The target is an ACT domain-containing protein from Desulfurellales.

Target sequence: MKSIKQISVFVENKPGRLLDVIEVLGGSDIDIKAISLADSSDFGIVRLICENPESAYKVINSSGFTASLTEVLAIAISDKPGSLAKVLRVLKESSINIEYMYGFSAKMKDHAVIIMKVSNLEETIKCCISNNVQILSENDIKSVV

Starting minibinder sequence: MSEREMEKKINKIAQDYSERVQREAKNEEEKEEIQQEQYREIKEKFGEENGKRQLKYMRALFQ

Backbone model:
């Protein structure tokens, strides 16, 4: 499978709500590989990449939070200048719409990982393969320290 | 009923609908239909403003 699962968690825009989610995951010994907060004036969506997304989803849901699972891509980017722009150009030339993206929190030697939500997953995967853009699987994510 | 008790009931409904979308929706049309069911239930039980607010939250959750 070329896509990975992201956990999205609804949080109220009140002090301590984000911390509550993080503490639930830590209390269950769940490692966070990437995190992003999409925030508005009245609420936020915490986006998480975890090693075992189904288990993380169940823990978060059973703790009283409202959560979802979403398919996203993990794309490996060389850490040389201009590498991200090269990938974005490839996607633009194939008319791929990127809904959002954020960086991987875990440290990688010699490259970065970008999490990307796209409008057409299958078309984007084909585009990446045709252009030698490396996509990381969930097994690849489990190997990252 | 207190505001806290109402929020608790609304949150439980939201959790149940979120799980149902995750389990049952096969495409965007089915996802929207389940989200509209949540809107109608919350509107009927807790009023239009609460229904509209929770629909906005559910849509953001599944982006």

Every structure and every effect on binding described here comes from a computational prediction, not from a measurement.

The first step makes three mutations in the binder's third helix: Lys56→Ser, Tyr57→Pro and Ala60→Arg. Together they are predicted to diminish binding sharply. In the starting design, Lys56 forms a salt bridge with target Asp42, Tyr57 rests against target Phe10 and Phe43, and Ala60 fits against target Phe43 and Ile45. The variant cannot be placed reliably on the target, so its contacts are unknown. Removing a charge partner, putting proline in a helix and crowding a nonpolar patch with arginine could each contribute. The starting design remains the current lead.

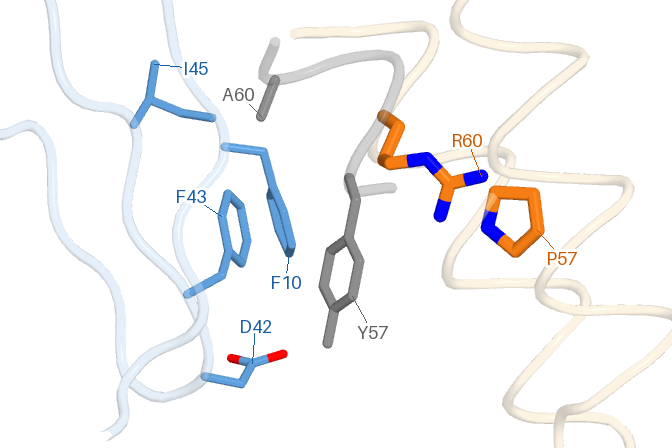
Tyr57→Pro and Ala60→Arg overlaid on the earlier pose near target Phe10, Asp42, Phe43 and Ile45, with old side chains gray, new ones orange and target residues blue. Each close-up shows one of several predicted models, with close polar atoms joined by dashes; the discussion ignores those that don't recur across predictions.

Next comes Gln22→Asn in the first helix, which leaves predicted binding about the same. Glutamine lies against target Ser68 and Leu69 and hydrogen-bonds to the Leu69 backbone. Asparagine, one carbon shorter, keeps that bond and trades the packing for a hydrogen bond to the target's Tyr57. The exchange appears to be an even one, and it is not adopted.

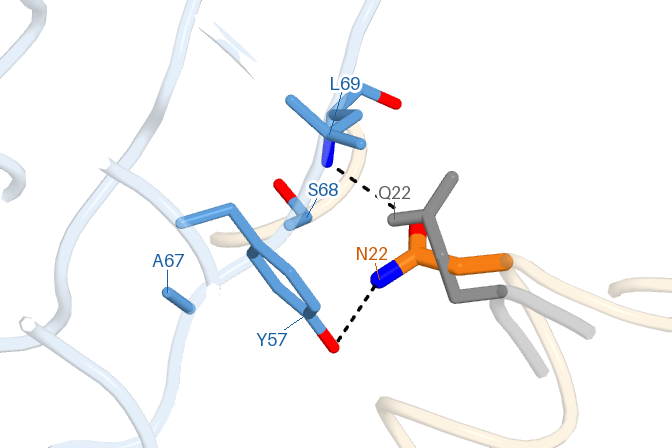
Gln22→Asn beside target Tyr57, Ala67, Ser68 and Leu69.

Val21→Ile, one position earlier, makes no appreciable difference to predicted binding. Neither side chain keeps up a contact with the target. Binder Asn11 gains hydrogen bonds to target Thr66 and the Gly64 backbone, a reminder that extra bonds in a modelled structure need not bring a benefit. Valine stays.

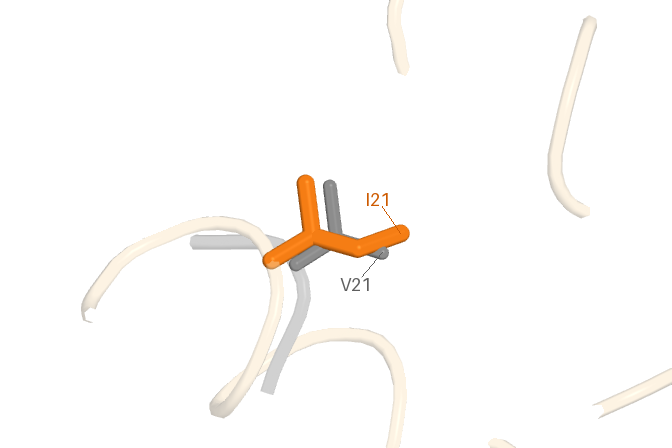
Val21→Ile, with no target residue near enough to show.

The fourth step combines Ala14→Arg, Ser18→Ala and Gln22→Asn along one face of the first helix. This variant is predicted to bind better. Where Ala14 only grazes target Thr66, arginine reaches across target Phe10 and Thr66 and hydrogen-bonds to the threonine. Its long stem and polar tip suit a spot where an aromatic ring adjoins a hydroxyl group. Ala18 gives up serine's bond to the target Ala67 backbone, while Asn22 bonds to the backbone of target Ala67 and Leu69 and to target Tyr57, and also nestles against Tyr57 and Ser68. Arginine is a plausible source of the gain, but this step does not isolate it. All three mutations pass into the current lead.

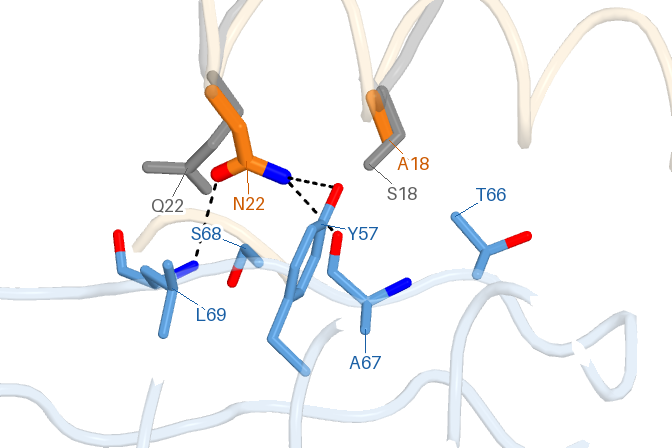
Gln22→Asn and Ser18→Ala with target Tyr57 and Thr66 through Leu69.

Glu19→Met, also in the first helix, is predicted to boost binding. Glutamate both touches and hydrogen-bonds to Asn61, on a target helix. Methionine keeps only the packing, and binder Gln15 also loses its bond to the Asn61 side chain. One reading is that a flexible nonpolar group covers this spot more cheaply than a carboxylate, which must shed water to sit there. Met19 is carried forward.

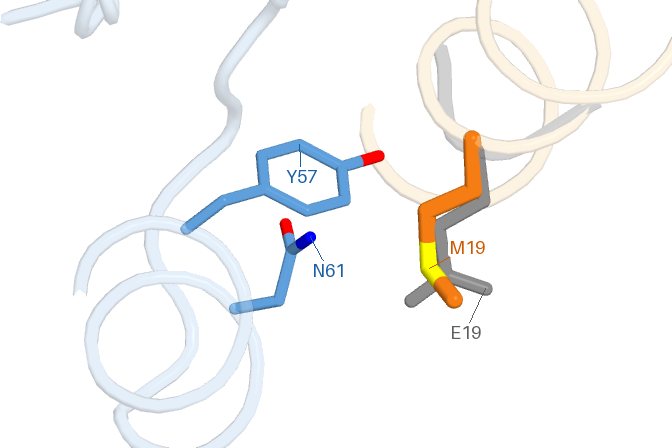
Glu19→Met next to target Tyr57 and Asn61.

With Met19→Thr, Asn22→Met and Phe62→Thr, the design is predicted to bind far worse. In the current lead, Met19 covers target Asn61, Asn22 bonds to the target's Tyr57 and strand backbone, and Phe62 leans on target Ser68. No dependable arrangement emerges for the variant. Methionine cannot reproduce the amide's hydrogen bonds, and threonine offers less surface and is less suited to a helix than either residue it replaces, so several causes are possible. None of these mutations is kept.

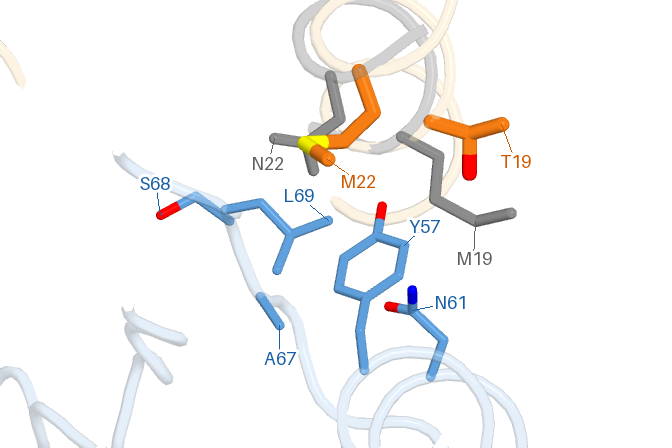
Asn22→Met and Met19→Thr overlaid on the earlier pose, with target Tyr57, Asn61 and Ala67 through Leu69.

The seventh step brings Arg14→Leu, Gln15→Asn and Leu61→Phe, a set predicted to diminish binding greatly. Binder Leu61, in the third helix, sits on the target's sheet among Ser8, Val9, Phe10, Ile45, Thr66, Ala67 and Ser68. Binder Gln15 hydrogen-bonds to the backbone of target Asn61 and Phe65. The variant's position is too uncertain to read contacts from. A rigid ring may not fit leucine's site, asparagine may fall short of the backbone, and leucine lacks the polar tip that Arg14 offers target Thr66. The current lead stands.

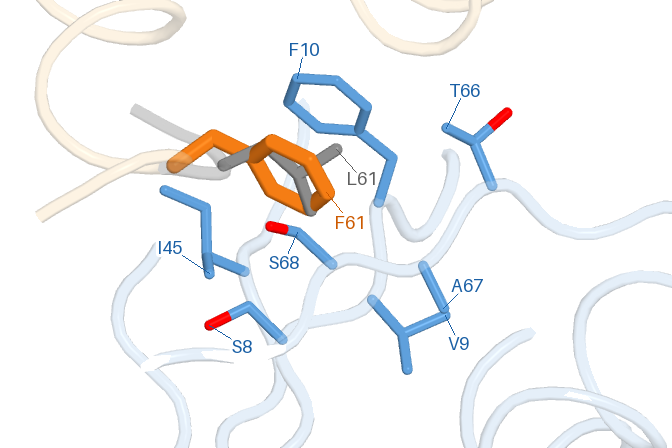
Leu61→Phe among target Ser8, Val9, Phe10, Ile45 and Thr66 through Ser68.

Pairing Glu3→Arg with Arg14→Thr gives a design predicted to bind worse. Position 3, near the start of the first helix, has no lasting contact with the target in either form. Thr14 merely brushes target Thr66, giving up arginine's hydrogen bond and its reach to Phe10. Binder Gln15 also loses contact with target Gly64, and binder Tyr57 loses a hydrogen bond to target Asp42. The shorter side chain at 14 seems the likelier cause, and both mutations are dropped.

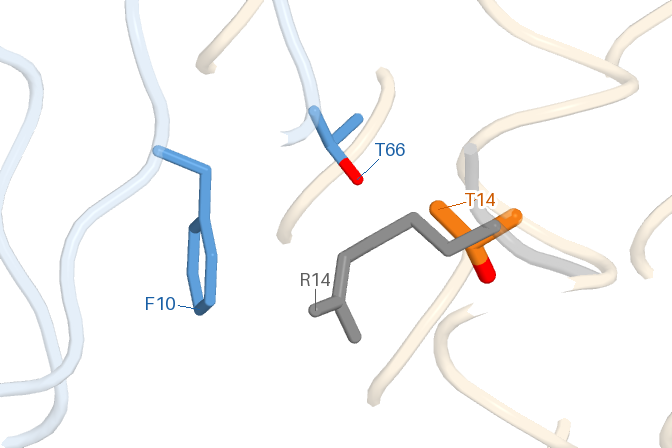
Arg14→Thr beside target Phe10 and Thr66.

After Lys8→Arg, predicted binding is essentially unchanged. The swap preserves a positive charge at a first-helix position where neither residue engages the target consistently, so there is probably little to gain or lose. Lysine is retained.

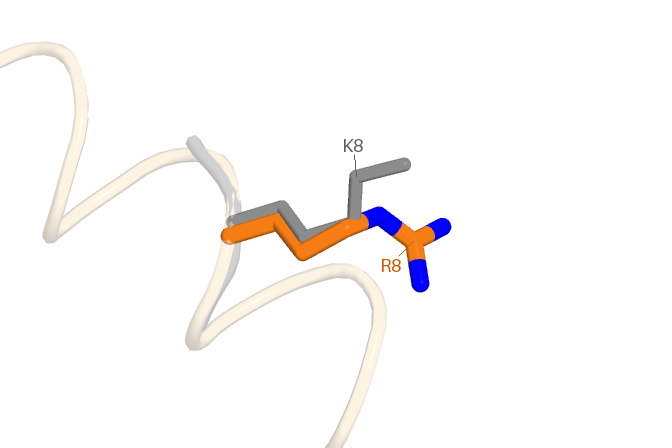
Lys8→Arg, with no target residue within drawing distance.

The tenth step introduces Gln15→Lys, Ala60→Arg and Phe62→Glu, and the result is predicted to bind much worse. Lys15 still touches target Gly64 but lacks glutamine's backbone bonds. Arg60 stays against target Phe43 and Ile45, yet brings its positive charge close to that of target Arg47. Glu62 replaces ring packing on target Ser68 with a hydrogen bond. The binder also shifts: its Asn11 meets target Glu12, while Arg14 leaves target Thr66 and Met19 leaves target Asn61. Charge repulsion and lost backbone anchoring are both plausible causes, and the variant is set aside.

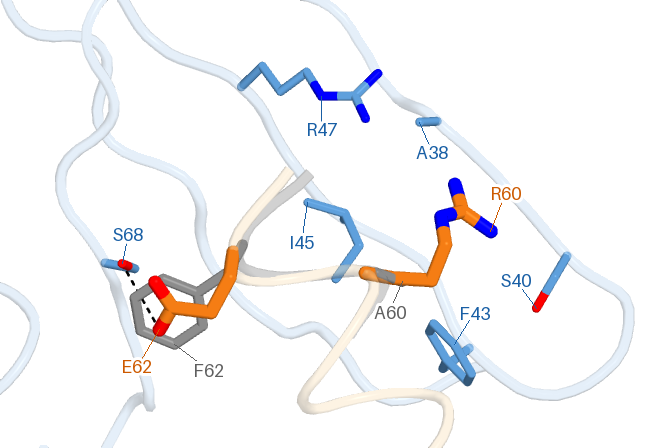
Ala60→Arg and Phe62→Glu with target residues including Phe43, Ile45, Arg47 and Ser68.

Met19→Leu, Asn22→Val and Leu61→Asn together are predicted to diminish binding severely. The modelled complex is too unreliable to show what replaces the old contacts. Leucine at 19 at least remains nonpolar, but valine's side chain cannot make the hydrogen bonds of Asn22, and asparagine at 61 would put a polar amide against target Val9, Phe10 and Ile45. The latter two look more disruptive on chemical grounds. The current lead is unchanged.

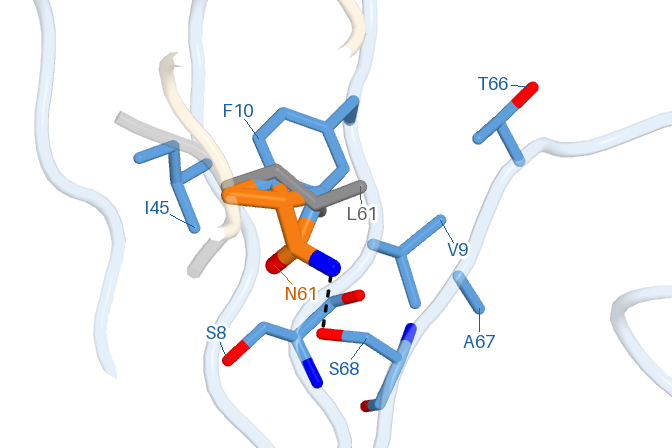
Leu61→Asn among target Ser8, Val9, Phe10, Ile45 and Thr66 through Ser68.

The twelfth step couples Asn22→Gln with Gln35→Met and is predicted to boost binding. Gln22 gives up asparagine's bonds to target Tyr57 and Ala67, keeps the one to the Leu69 backbone and lies along Ser68 and Leu69. Position 35, in the second helix, makes no sustained target contact before or after, while binder Lys56 newly settles against target Phe43. These contacts do not clearly explain the gain, especially as the two amides fare alike at 22 in the starting design. Both mutations join the current lead.

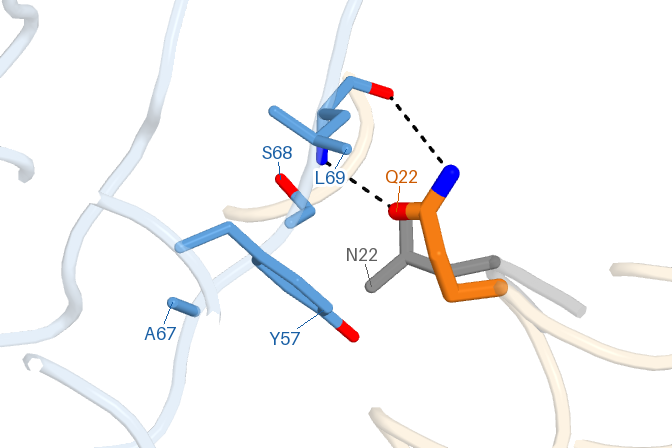
Asn22→Gln beside target Tyr57, Ala67, Ser68 and Leu69.

Leu61→Glu, made alone, yields a variant predicted to bind far worse. Glutamate finds polar partners, with hydrogen bonds to target Gln6, Ser8, Thr70 and Tyr100 and a salt bridge to Arg47. However, of leucine's broad packing, only that on target Ser8 and Phe10 survives. The binder moves, costing Arg14 its contact with target Phe10 and its bond to Thr66, and Gln15 its bond to the target Asn61 backbone. The new polar interactions apparently cannot replace a well-seated hydrophobic anchor, and leucine stays.

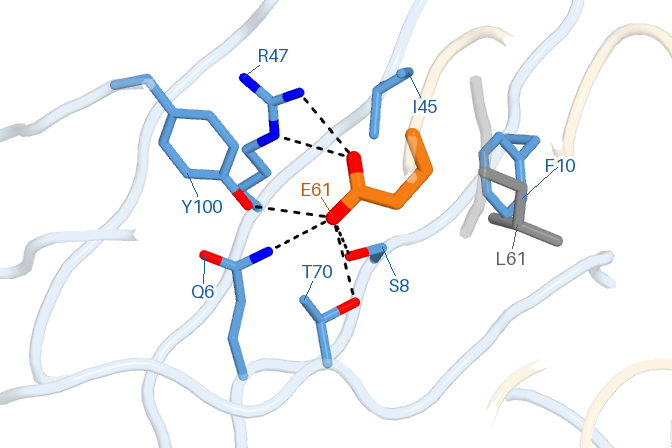
Leu61→Glu with target Gln6, Ser8, Phe10, Ile45, Arg47, Thr70 and Tyr100.

Arg14→Ala, Ala18→Ser and Met19→Glu restore three starting residues and are predicted to diminish binding by a large margin. Ala14 loses target Phe10 and only skims Thr66. Position 18 has just a glancing contact with target Thr66 and Ala67 either way. Glu19 regains its hydrogen bond to target Asn61, and binder Gln15 no longer rests on target Phe65. The outcome fits the earlier signs that coverage from Arg14 and Met19 matters, though their shares cannot be separated here. The reversions are discarded.

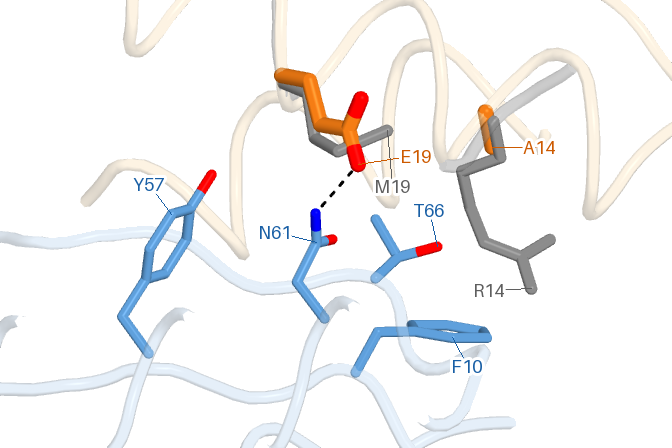
Met19→Glu and Arg14→Ala near target Phe10, Tyr57, Asn61 and Thr66.

A design carrying Asn11→Arg, Arg14→Ala and Tyr57→Arg is predicted to bind worse. Arg11 turns a faint contact with target Glu12 into a salt bridge, but Ala14 again forfeits the hold on target Phe10 and Thr66. Arg57 still lies over target Phe10 and Phe43, but lacks tyrosine's hydrogen bond to Asp42, and the salt bridge from binder Lys56 to that aspartate disappears too. The new charge pair seems not to cover these losses, so the current lead remains.

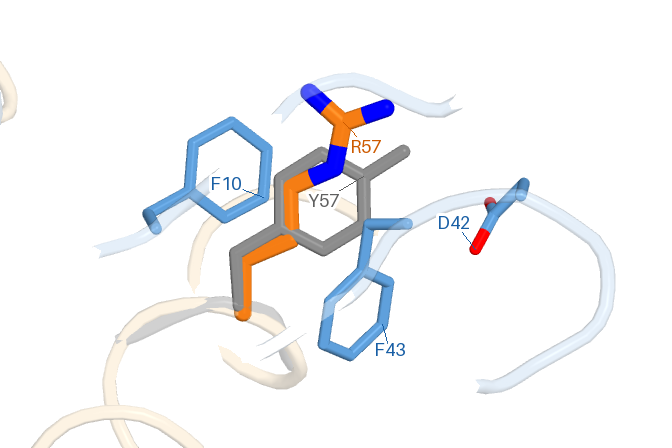
Binder Tyr57→Arg against target Phe10, Asp42 and Phe43.

Arg14→Thr on its own is predicted to diminish binding. Threonine hardly reaches target Thr66 and misses Phe10, and a new contact between binder Gln15 and target Thr66 does not compensate. Because nothing else is mutated, this step ties the loss to position 14, most likely through arginine's reach and hydrogen bond. Arg14 is kept.

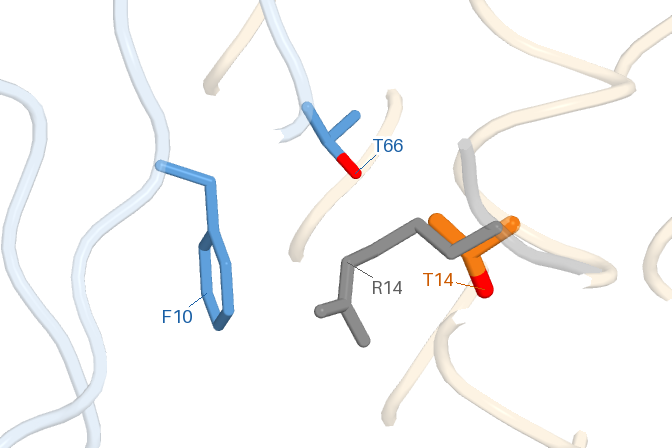
Arg14→Thr with target Phe10 and Thr66.

The best design overall is the one from the twelfth step, which is predicted to bind far better than the starting minibinder. It carries Ala14→Arg, Ser18→Ala, Glu19→Met and Gln35→Met, with position 22 back at its original glutamine.

Final sequence: MSEREMEKKINKIRQDYAMRVQREAKNEEEKEEIMQEQYREIKEKFGEENGKRQLKYMRALFQ

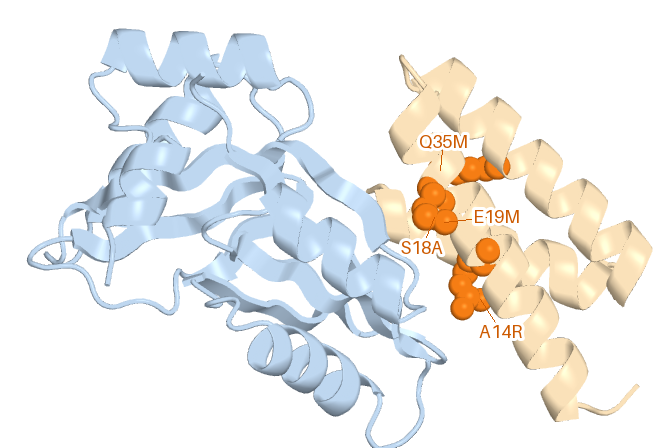
The whole final complex, with the target pale blue, the binder pale orange and side chains that differ from the start as orange spheres.

Against this target, the predictions favor a binder that covers the exposed sheet with one helix and follows its edge with another. In the third helix, they favor leucine at 61 as a hydrophobic anchor beside target Phe10 and Ile45. Around it sit a small Ala60, an aromatic Tyr57 over target Phe10 and Phe43, Lys56 paired with target Asp42, and Phe62 on target Ser68, although these neighbors are only tested in combinations. In the first helix, the predictions favor a long, polar-tipped arginine at 14 to span target Phe10 and Thr66, and methionine over glutamate at 19 against target Asn61. Amides that reach the target's backbone also appear useful: glutamine at 15, and glutamine or asparagine at 22.

The predictions argue against an acidic residue at 61 or a short one at 14 and, less directly, against proline in the third helix or a positive charge at 60 near target Arg47. Conservative swaps away from the interface, at 8 and 21, bring no predicted gain, and added hydrogen bonds or salt bridges tend not to pay when they come at the cost of close packing.